# Redesigning a minibinder against UreE

The target is the bacterial urease accessory protein UreE.

Target sequence: MRRAVTVKRAGSWTGLAAGTVTLPFEDRHRRRIRMTDDAGVDFLLDLADAVRLADGDALVLDQGGKIVVRAAMERVADLQCGDPADALRLAWHIGNRHTPVQVLPGGVLRIAHDHVLVAMAQGLGASATERNAPFQPEGGAYAPGHGHAH

Starting binder: HSSSMSSSERDDQNRYLLRLLAAFLRSMDDQDRAFARQADRSGGSRDARELARRYRETQAYFTRVMRRLAEALMSR

Predicted complex (target, then binder):
């Protein structure tokens, strides 16, 4: 079985990919797990530490080649305020709840679909659009996540 | 509202305030990173260091989200 042992970040690697793997946000914070690439071929993710995988990251295989991560389409809510002050206040409330959030052009805030958070955002004056889209929240070693990454 | 800035003047004011906010948040984000490096080297009980780390992690994420949002709003 092919083993992916290293991650190269999007923008830091070149060359041709041997394949792709498409993953929703909840499956992009792993250390060691069997995965199936988009061609239906299994491989083992086997990293030294759990890493948050982003769209365009390359999983480097121990026998050579790379599998590129793609962010899956998933149910999200896009939250938009007309007034920048309202957008900043909304982002403060979302952050205070440790909810993963993606900042989009124009100051749109994307969250995973959550009817409670959408209702809260609408109460603060946001419009909400639910759609299927890639979800890549603001991240880093300390980003809040689900308790399901284990 | 009857005695008011034009739409263009409000947009200019918002861009200016967002620029100041983004710069302030960038400075805080840099300080949080520097503090985290120094805290790992400092003494103190393990429980106190862990609590400080958790606090900084929450503040660093929040600061980053707010900075990114301020920058995105400036681009409108």
């Amino acid at each position: 079985m092919r083993r992916a042992v290293t991650v190269k970040r999007a923008g830091s690697w070149t060359g041709l990919a041997a394949g792709t793997v498409t993953l929703p946000f909840e499956d992009r914070h792993r250390r060691r797990i069997r995965m199936t690439d988009d061609a239906g071929v299994d491989f083992l993710l086997d990293l030294a530490d759990a890493v948050r995988l982003a769209d365009g990251d390359a999983l480097v295989l121990d026998q050579g080649g790379k599998i590129v991560v793609r962010a899956a389409m998933e149910r999200v809510a896009d939250l938009q305020c007309g007034d920048p002050a309202d957008a900043l206040r909304l982002a403060w409330h979302i952050g205070n709840r440790h909810t993963p959030v993606q900042v989009l052009p124009g100051g749109v805030l994307r969250i995973a679909h959550d009817h409670v958070l959408v209702a809260m955002a609408q109460g603060l004056g946001a419009s909400a659009t639910e759609r299927n889209a890639p979800f890549q929240p603001e991240g880093g070693a300390y980003a809040p996540g689900h308790g399901h990454a284990h | 509202h009857s005695s008011s800035m034009s739409s263009s003047e409000r947009d200019d004011q918002n861009r200016y305030l967002l620029r100041l906010l983004a710069a302030f948040l960038r400075s805080m984000d840099d300080q949080d990173r520097a503090f985290a490096r120094q805290a790992d080297r400092s003494g103190g009980s393990r429980d106190a260091r862990e609590l400080a780390r958790r606090y900084r992690e929450t503040q660093a994420y929040f600061t980053r989200v707010m900075r990114r949002l301020a920058e995105a709003l400036m681009s409108r």

All structures and binding outcomes here are computed predictions, with no laboratory measurement behind them.

## 1. R68L+L73V

Both replacements fall in the binder's second helix, where R68 lies against target V103 and forms a salt bridge with E138, and L73 rests on target P84, A87 and G107. (Residues numbered above 76 always belong to the target.)

The variant scores below the starting design, which remains the running best. It cannot be placed reliably on the target. Losing the charge pair or shortening a nonpolar anchor could each be responsible.

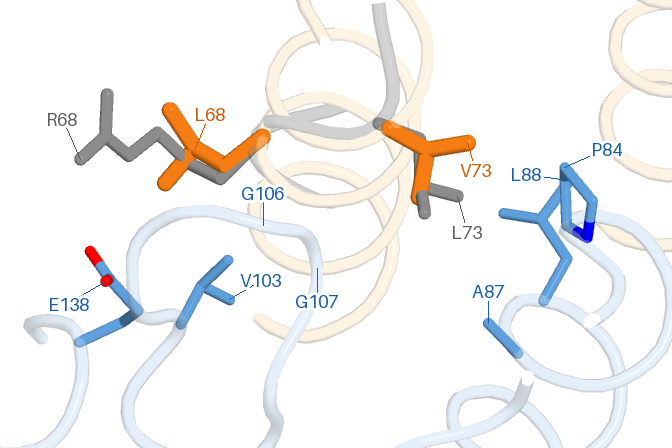
L73V and R68L near target P84, A87, V103 and E138, with old side chains gray, new ones orange and target residues blue. These views use one predicted model apiece and draw its polar contacts as dashes; some don't hold up in repeat predictions, and the text doesn't count them.

## 2. Y61H+R68K

Binder Y61, in the second helix, touches target E138 and hydrogen-bonds to the V101 backbone. R68 pairs with E138.

Predicted binding is better, and this becomes the running best. H61 nestles among target P100, V101, E138, G140 and A141, hydrogen-bonding to the backbone of V101, E138 and G139, while K68 keeps the salt bridge. The compact polar ring may suit these loops, though its contribution is not isolated.

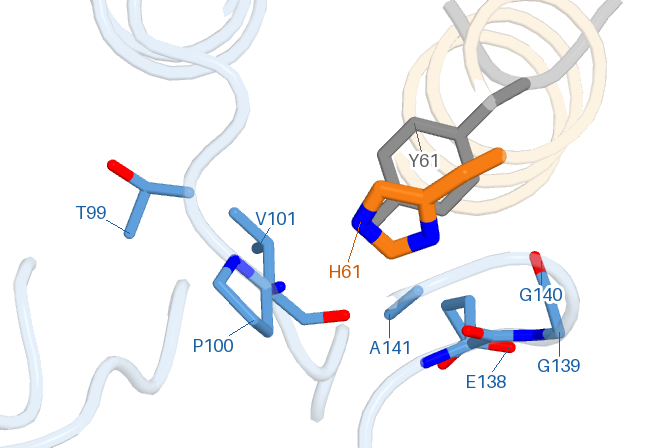
Y61H beside target P100, V101 and E138 through A141.

## 3. F24L+R64L+M66L

F24, in the binder's first helix, has no lasting target contact. In the second helix, R64 hydrogen-bonds to the target G139 backbone, and M66 touches L88 and A91.

The variant scores above the running best and replaces it. L24 reaches target L88 and W92, L64 leans on E138, and L66 stays on A91. Binder Q13 and L20 also gain contacts, suggesting that the benefit comes from seating the first helix against the target's nonpolar helical face.

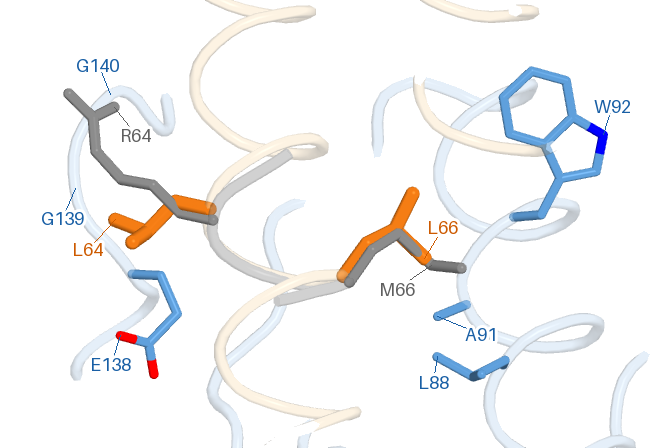
M66L and R64L with target L88, A91, W92, E138 and G139.

## 4. M28L+D32E+F62A

Binder M28 sits on target W92, D32 makes no consistent contact, and F62 spreads over target I94, G95, H98, T99 and V101.

This is expected to be a much stronger binder, and all three replacements carry forward. L28 stays on W92, E32 remains unengaged, and A62 touches only G95. Binder L66 and L73 now reach L88. Removing the bulky ring may let the helices settle more snugly, but no replacement can be credited alone.

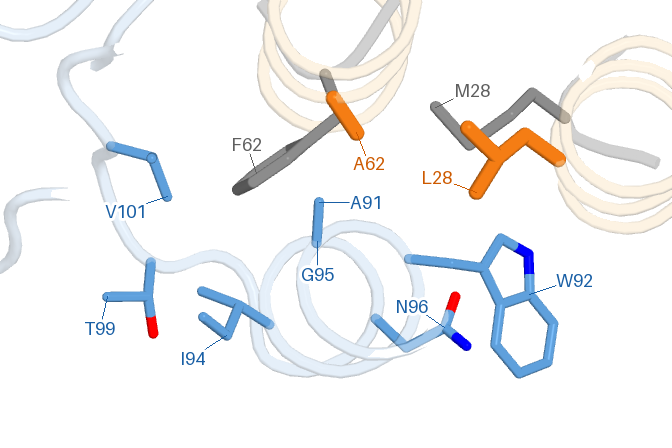
F62A and M28L near target W92, I94, G95, T99 and V101.

## 5. Y16Q+R76Q

In the binder's first helix, Y16 touches target A85 and hydrogen-bonds to R89. The terminal R76 has no regular partner.

The variant scores about level with the running best, which stands. Neither glutamine holds a contact, so the tyrosine's interactions appear dispensable.

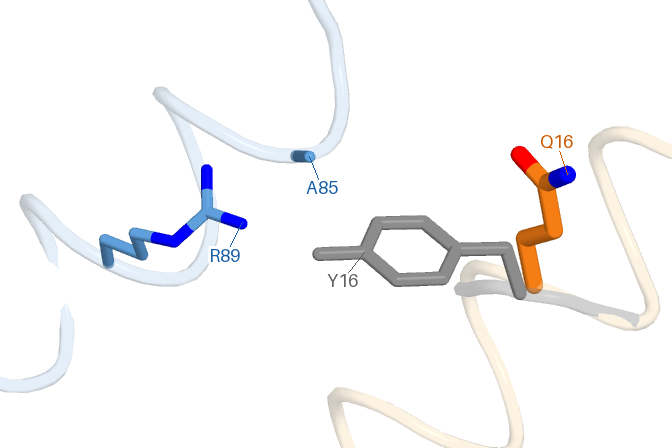
Y16Q beside target A85 and R89.

## 6. E57L+L64V+L66S

Along the binder's second helix, E57 grazes target G140 and Y142, L64 meets E138 and G139, and L66 lies against L88, A91 and W92.

Binding is predicted to be worse, so the variant is dropped. L57 gains Y142, but V64 and S66 only skim their neighbours. A small polar serine is probably a poor match for the nonpolar patch that L66 covers.

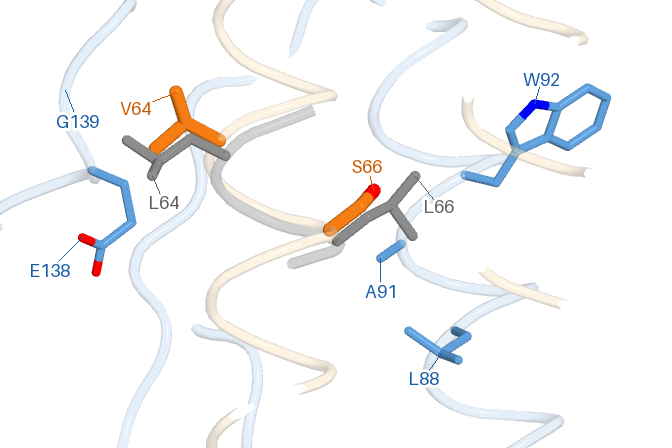
L66S and L64V with target L88, A91, W92, E138 and G139.

## 7. L17F+L28V+L66M

Binder L17 covers target P84, A85 and L88. L28 touches W92, and L66 touches L88, A91 and W92.

The variant scores far below the running best and is discarded. No dependable binding arrangement emerges. Earlier designs accommodate M66, so crowding by F17 or the shorter reach of V28 seems more likely to be at fault.

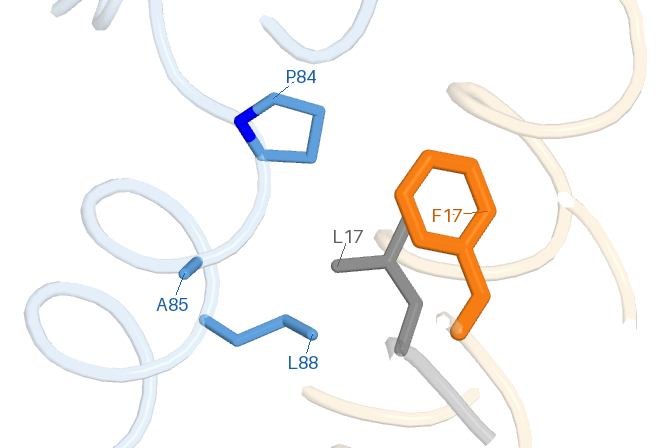
L17F near target P84, A85 and L88.

## 8. H61S+R76Q

Binder H61 sits among the target loops, hydrogen-bonding to the backbone of V101, E138 and G139. R76 has no stable contact.

Predicted binding is essentially unchanged, and the running best stays. S61 merely brushes target E138 through G140, and Q76 is free. The histidine's hydrogen bonds seem to matter less than their appearance suggests.

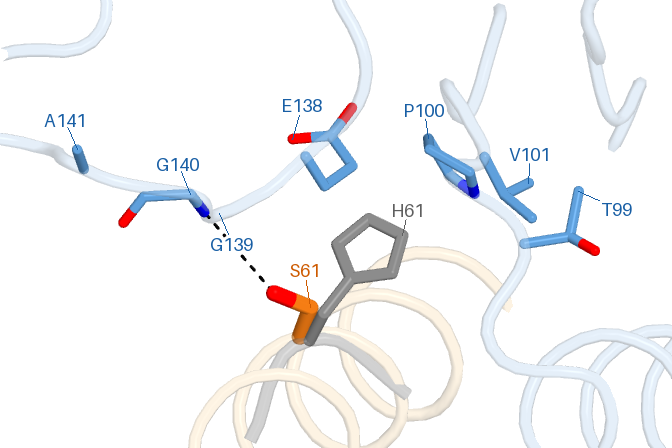
H61S beside target P100, V101 and E138 through A141.

## 9. Y16F+L24A+R76I

Binder Y16 contacts target A85 and R89, L24 lies on L88 and W92, and R76 is unengaged.

The variant is expected to be a weaker binder and is set aside. F16 only grazes the target, and I76 finds no partner. A24 retains W92 but loses L88, as does binder L66. Since variant 5 tolerates changes at 16 and 76, thinner coverage of L88 is the likelier cause.

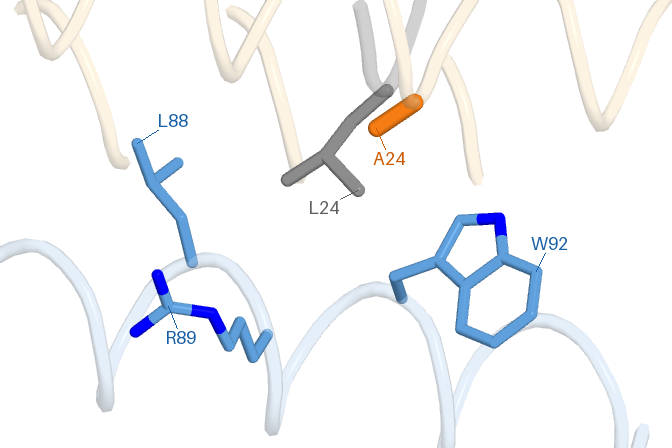
L24A with target L88, R89 and W92.

## 10. L28H+T58G

Binder L28 rests on target W92, while T58 touches Y142 and hydrogen-bonds to H98.

The pair scores above the running best and is carried forward. H28 extends across target W92, G95 and N96, while G58 hardly meets H98. New hydrogen bonds join binder S27 to W92, Q31 to N96 and Q59 to H98. The two replacements together may allow a better polar fit at this end of the target helix.

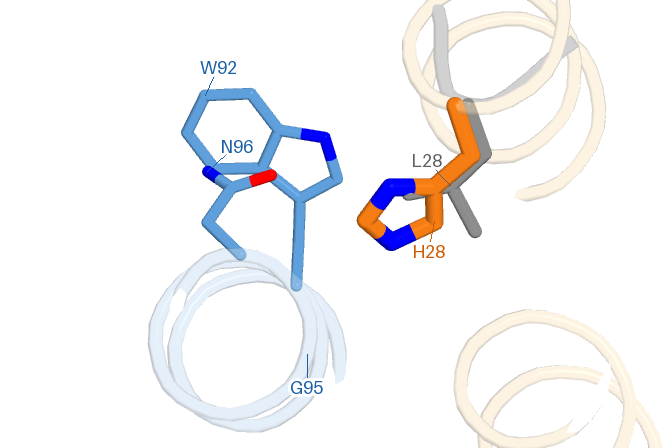
L28H beside target W92, G95 and N96.

## 11. L24Y+S27W

In the binder's first helix, L24 spans target L88 and W92, and S27 hydrogen-bonds to W92.

The variant is predicted to bind much worse and is not kept. Y24 touches only L88, and W27 lies on W92 without the hydrogen bond. Binder Y16, L17 and L20 lose contacts with A85 or R89, suggesting that the large rings push the helix out of position.

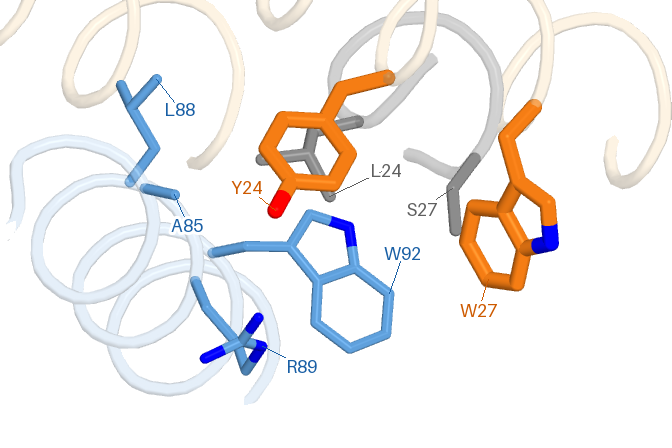
L24Y and S27W with target A85, L88, R89 and W92.

## 12. Y16L+H61R

Binder Y16 hydrogen-bonds to target R89, and H61 contacts P100, V101 and E138.

The variant scores much the same as the running best, which is retained. L16 has no lasting contact, and R61 only skims target E138 through G140. Both positions again look permissive.

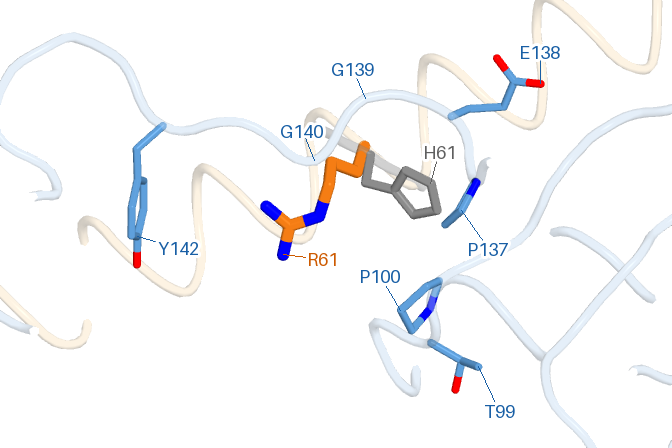
H61R near target T99, P100 and P137 through G140.

## 13. A60V+K68R+L73N

In the binder's second helix, A60 has no regular partner, K68 touches target V103 and pairs with E138, and L73 covers P84, A87 and L88.

A far weaker binder is expected, and the running best holds. The variant has no trustworthy placement. Arginine at 68 forms the salt bridge in the starting design, so suspicion falls more on polar N73 facing a nonpolar patch, though V60 cannot be excluded.

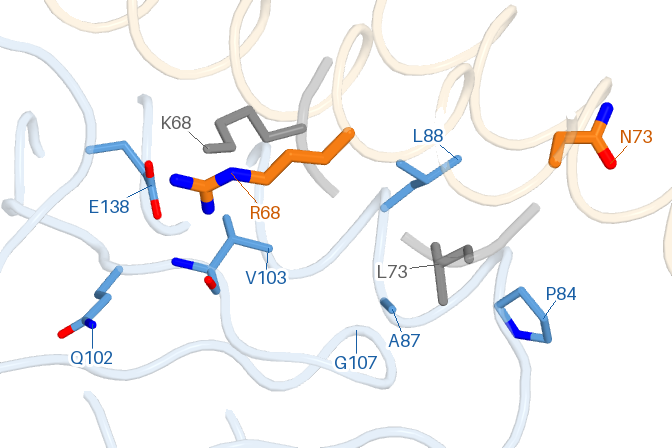
L73N and K68R laid onto the earlier design's pose, near target P84, A87, L88, V103 and E138.

## 14. R54H+A62G+L69A

Binder R54 makes no consistent contact, A62 touches target G95, and L69 fits among A87, L88, G107 and L109.

This variant scores below the running best and is dropped. H54 stays unengaged, while G62 and A69 make only glancing contact. Alanine probably underfills the nonpolar site at 69, and glycine may loosen the binder's helix.

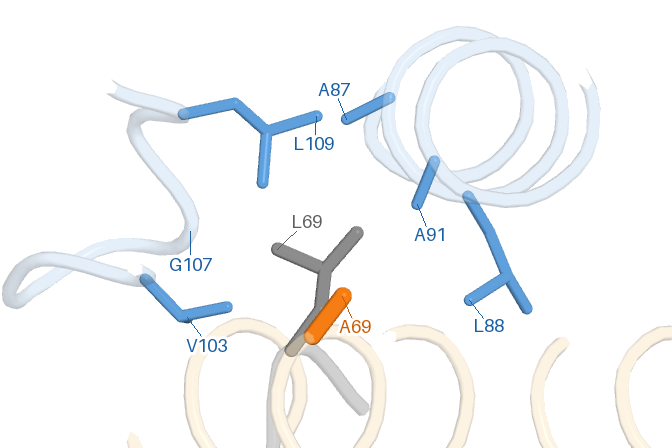
L69A among target A87, L88, A91, V103, G107 and L109.

## 15. A70L+R76Q

Near the binder's C-terminus, A70 brushes target L88, and R76 brushes G82, P84 and G106.

Predicted binding is about the same, leaving the running best in place. Q76 grazes G106. L70 now presses on L88, but binder L73 loses A87 and L88, so the gain and loss may cancel.

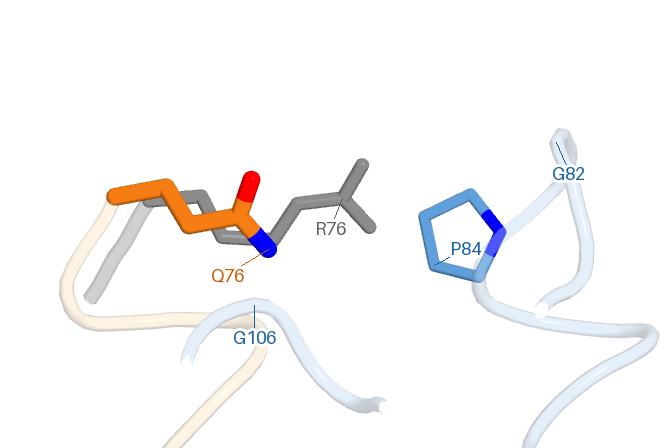
R76Q near target G82, P84 and G106.

## 16. Q13F+R76S

Binder Q13, in the first helix, lightly touches target P84, and R76 skims G82, P84 and G106.

The variant falls far below the running best in score and is discarded. Its position on the target is uncertain. Glutamine at 76 is tolerated, which points tentatively to F13, but the slight original contacts do not explain so large a loss.

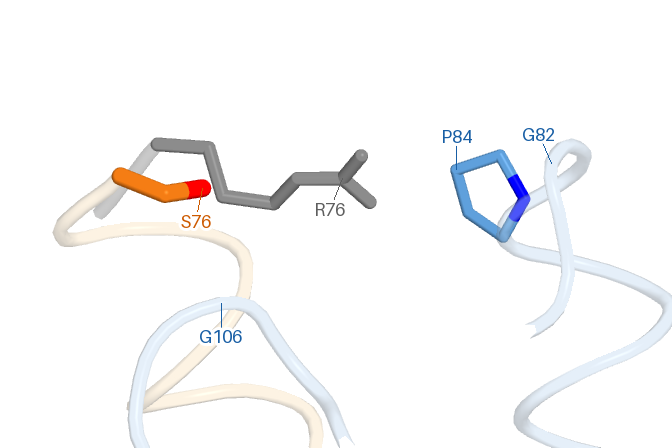
R76S near target G82, P84 and G106.

## 17. L17I+L21H+L24I

On the binder's first helix, L17 covers target P84, A85 and L88, L21 grazes L88, and L24 spans L88 and W92.

Binding is predicted to be much worse, and the variant is not kept. I24 preserves its contacts and H21 still grazes L88, but I17 holds only P84. Binder Y16 and L20 lose R89, and S27 loses its hydrogen bond to W92. Isoleucine's branching near the backbone, or a polar ring beside L88, may disturb the helix's fit.

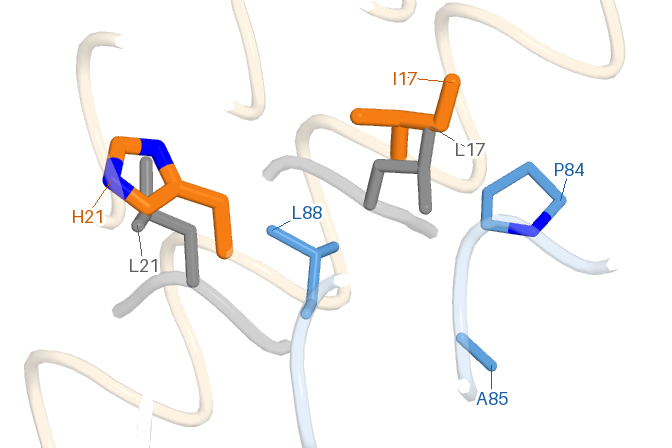
L17I and L21H with target P84, A85 and L88.

## The final design

Variant 10 is the overall best and is predicted to bind far better than the start, with a confidently modelled interface. It carries F24L+M28H+D32E+T58G+Y61H+F62A+R64L+M66L+R68K.

Final sequence: HSSSMSSSERDDQNRYLLRLLAALLRSHDDQERAFARQADRSGGSRDARELARRYREGQAHATLVLRKLAEALMSR

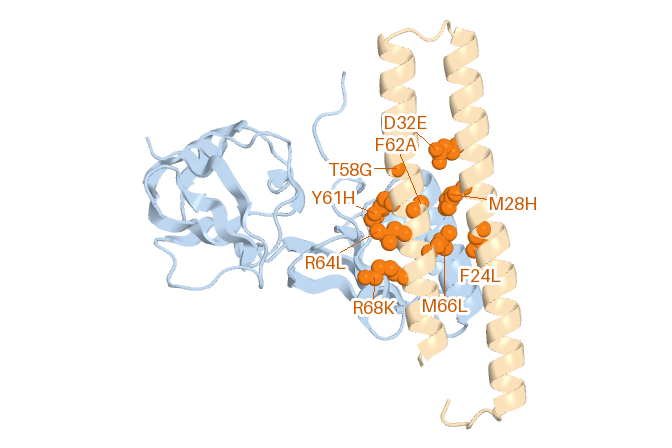
The final complex, with the target pale blue, the binder pale orange and side chains that differ from the start as orange spheres.

## What this target wants

The predictions favor two binder helices covering the target's nonpolar face around P84, A87, L88, A91 and W92, with leucines at binder positions 17, 20, 24, 66, 69 and 73. They also favor alanine at 62 opposite target G95, a positive side chain at 68 for E138, and polar residues at 27, 28, 31 and 59 facing W92, N96 and H98. Binder positions 16, 61 and 76 appear more forgiving.

The predictions argue against shortening the leucines at 24, 66, 69 or 73, making 66 or 73 polar, or adding bulky aromatics at 13, 17, 24 or 27. Because every variant combines replacements, these preferences for individual positions remain inferences.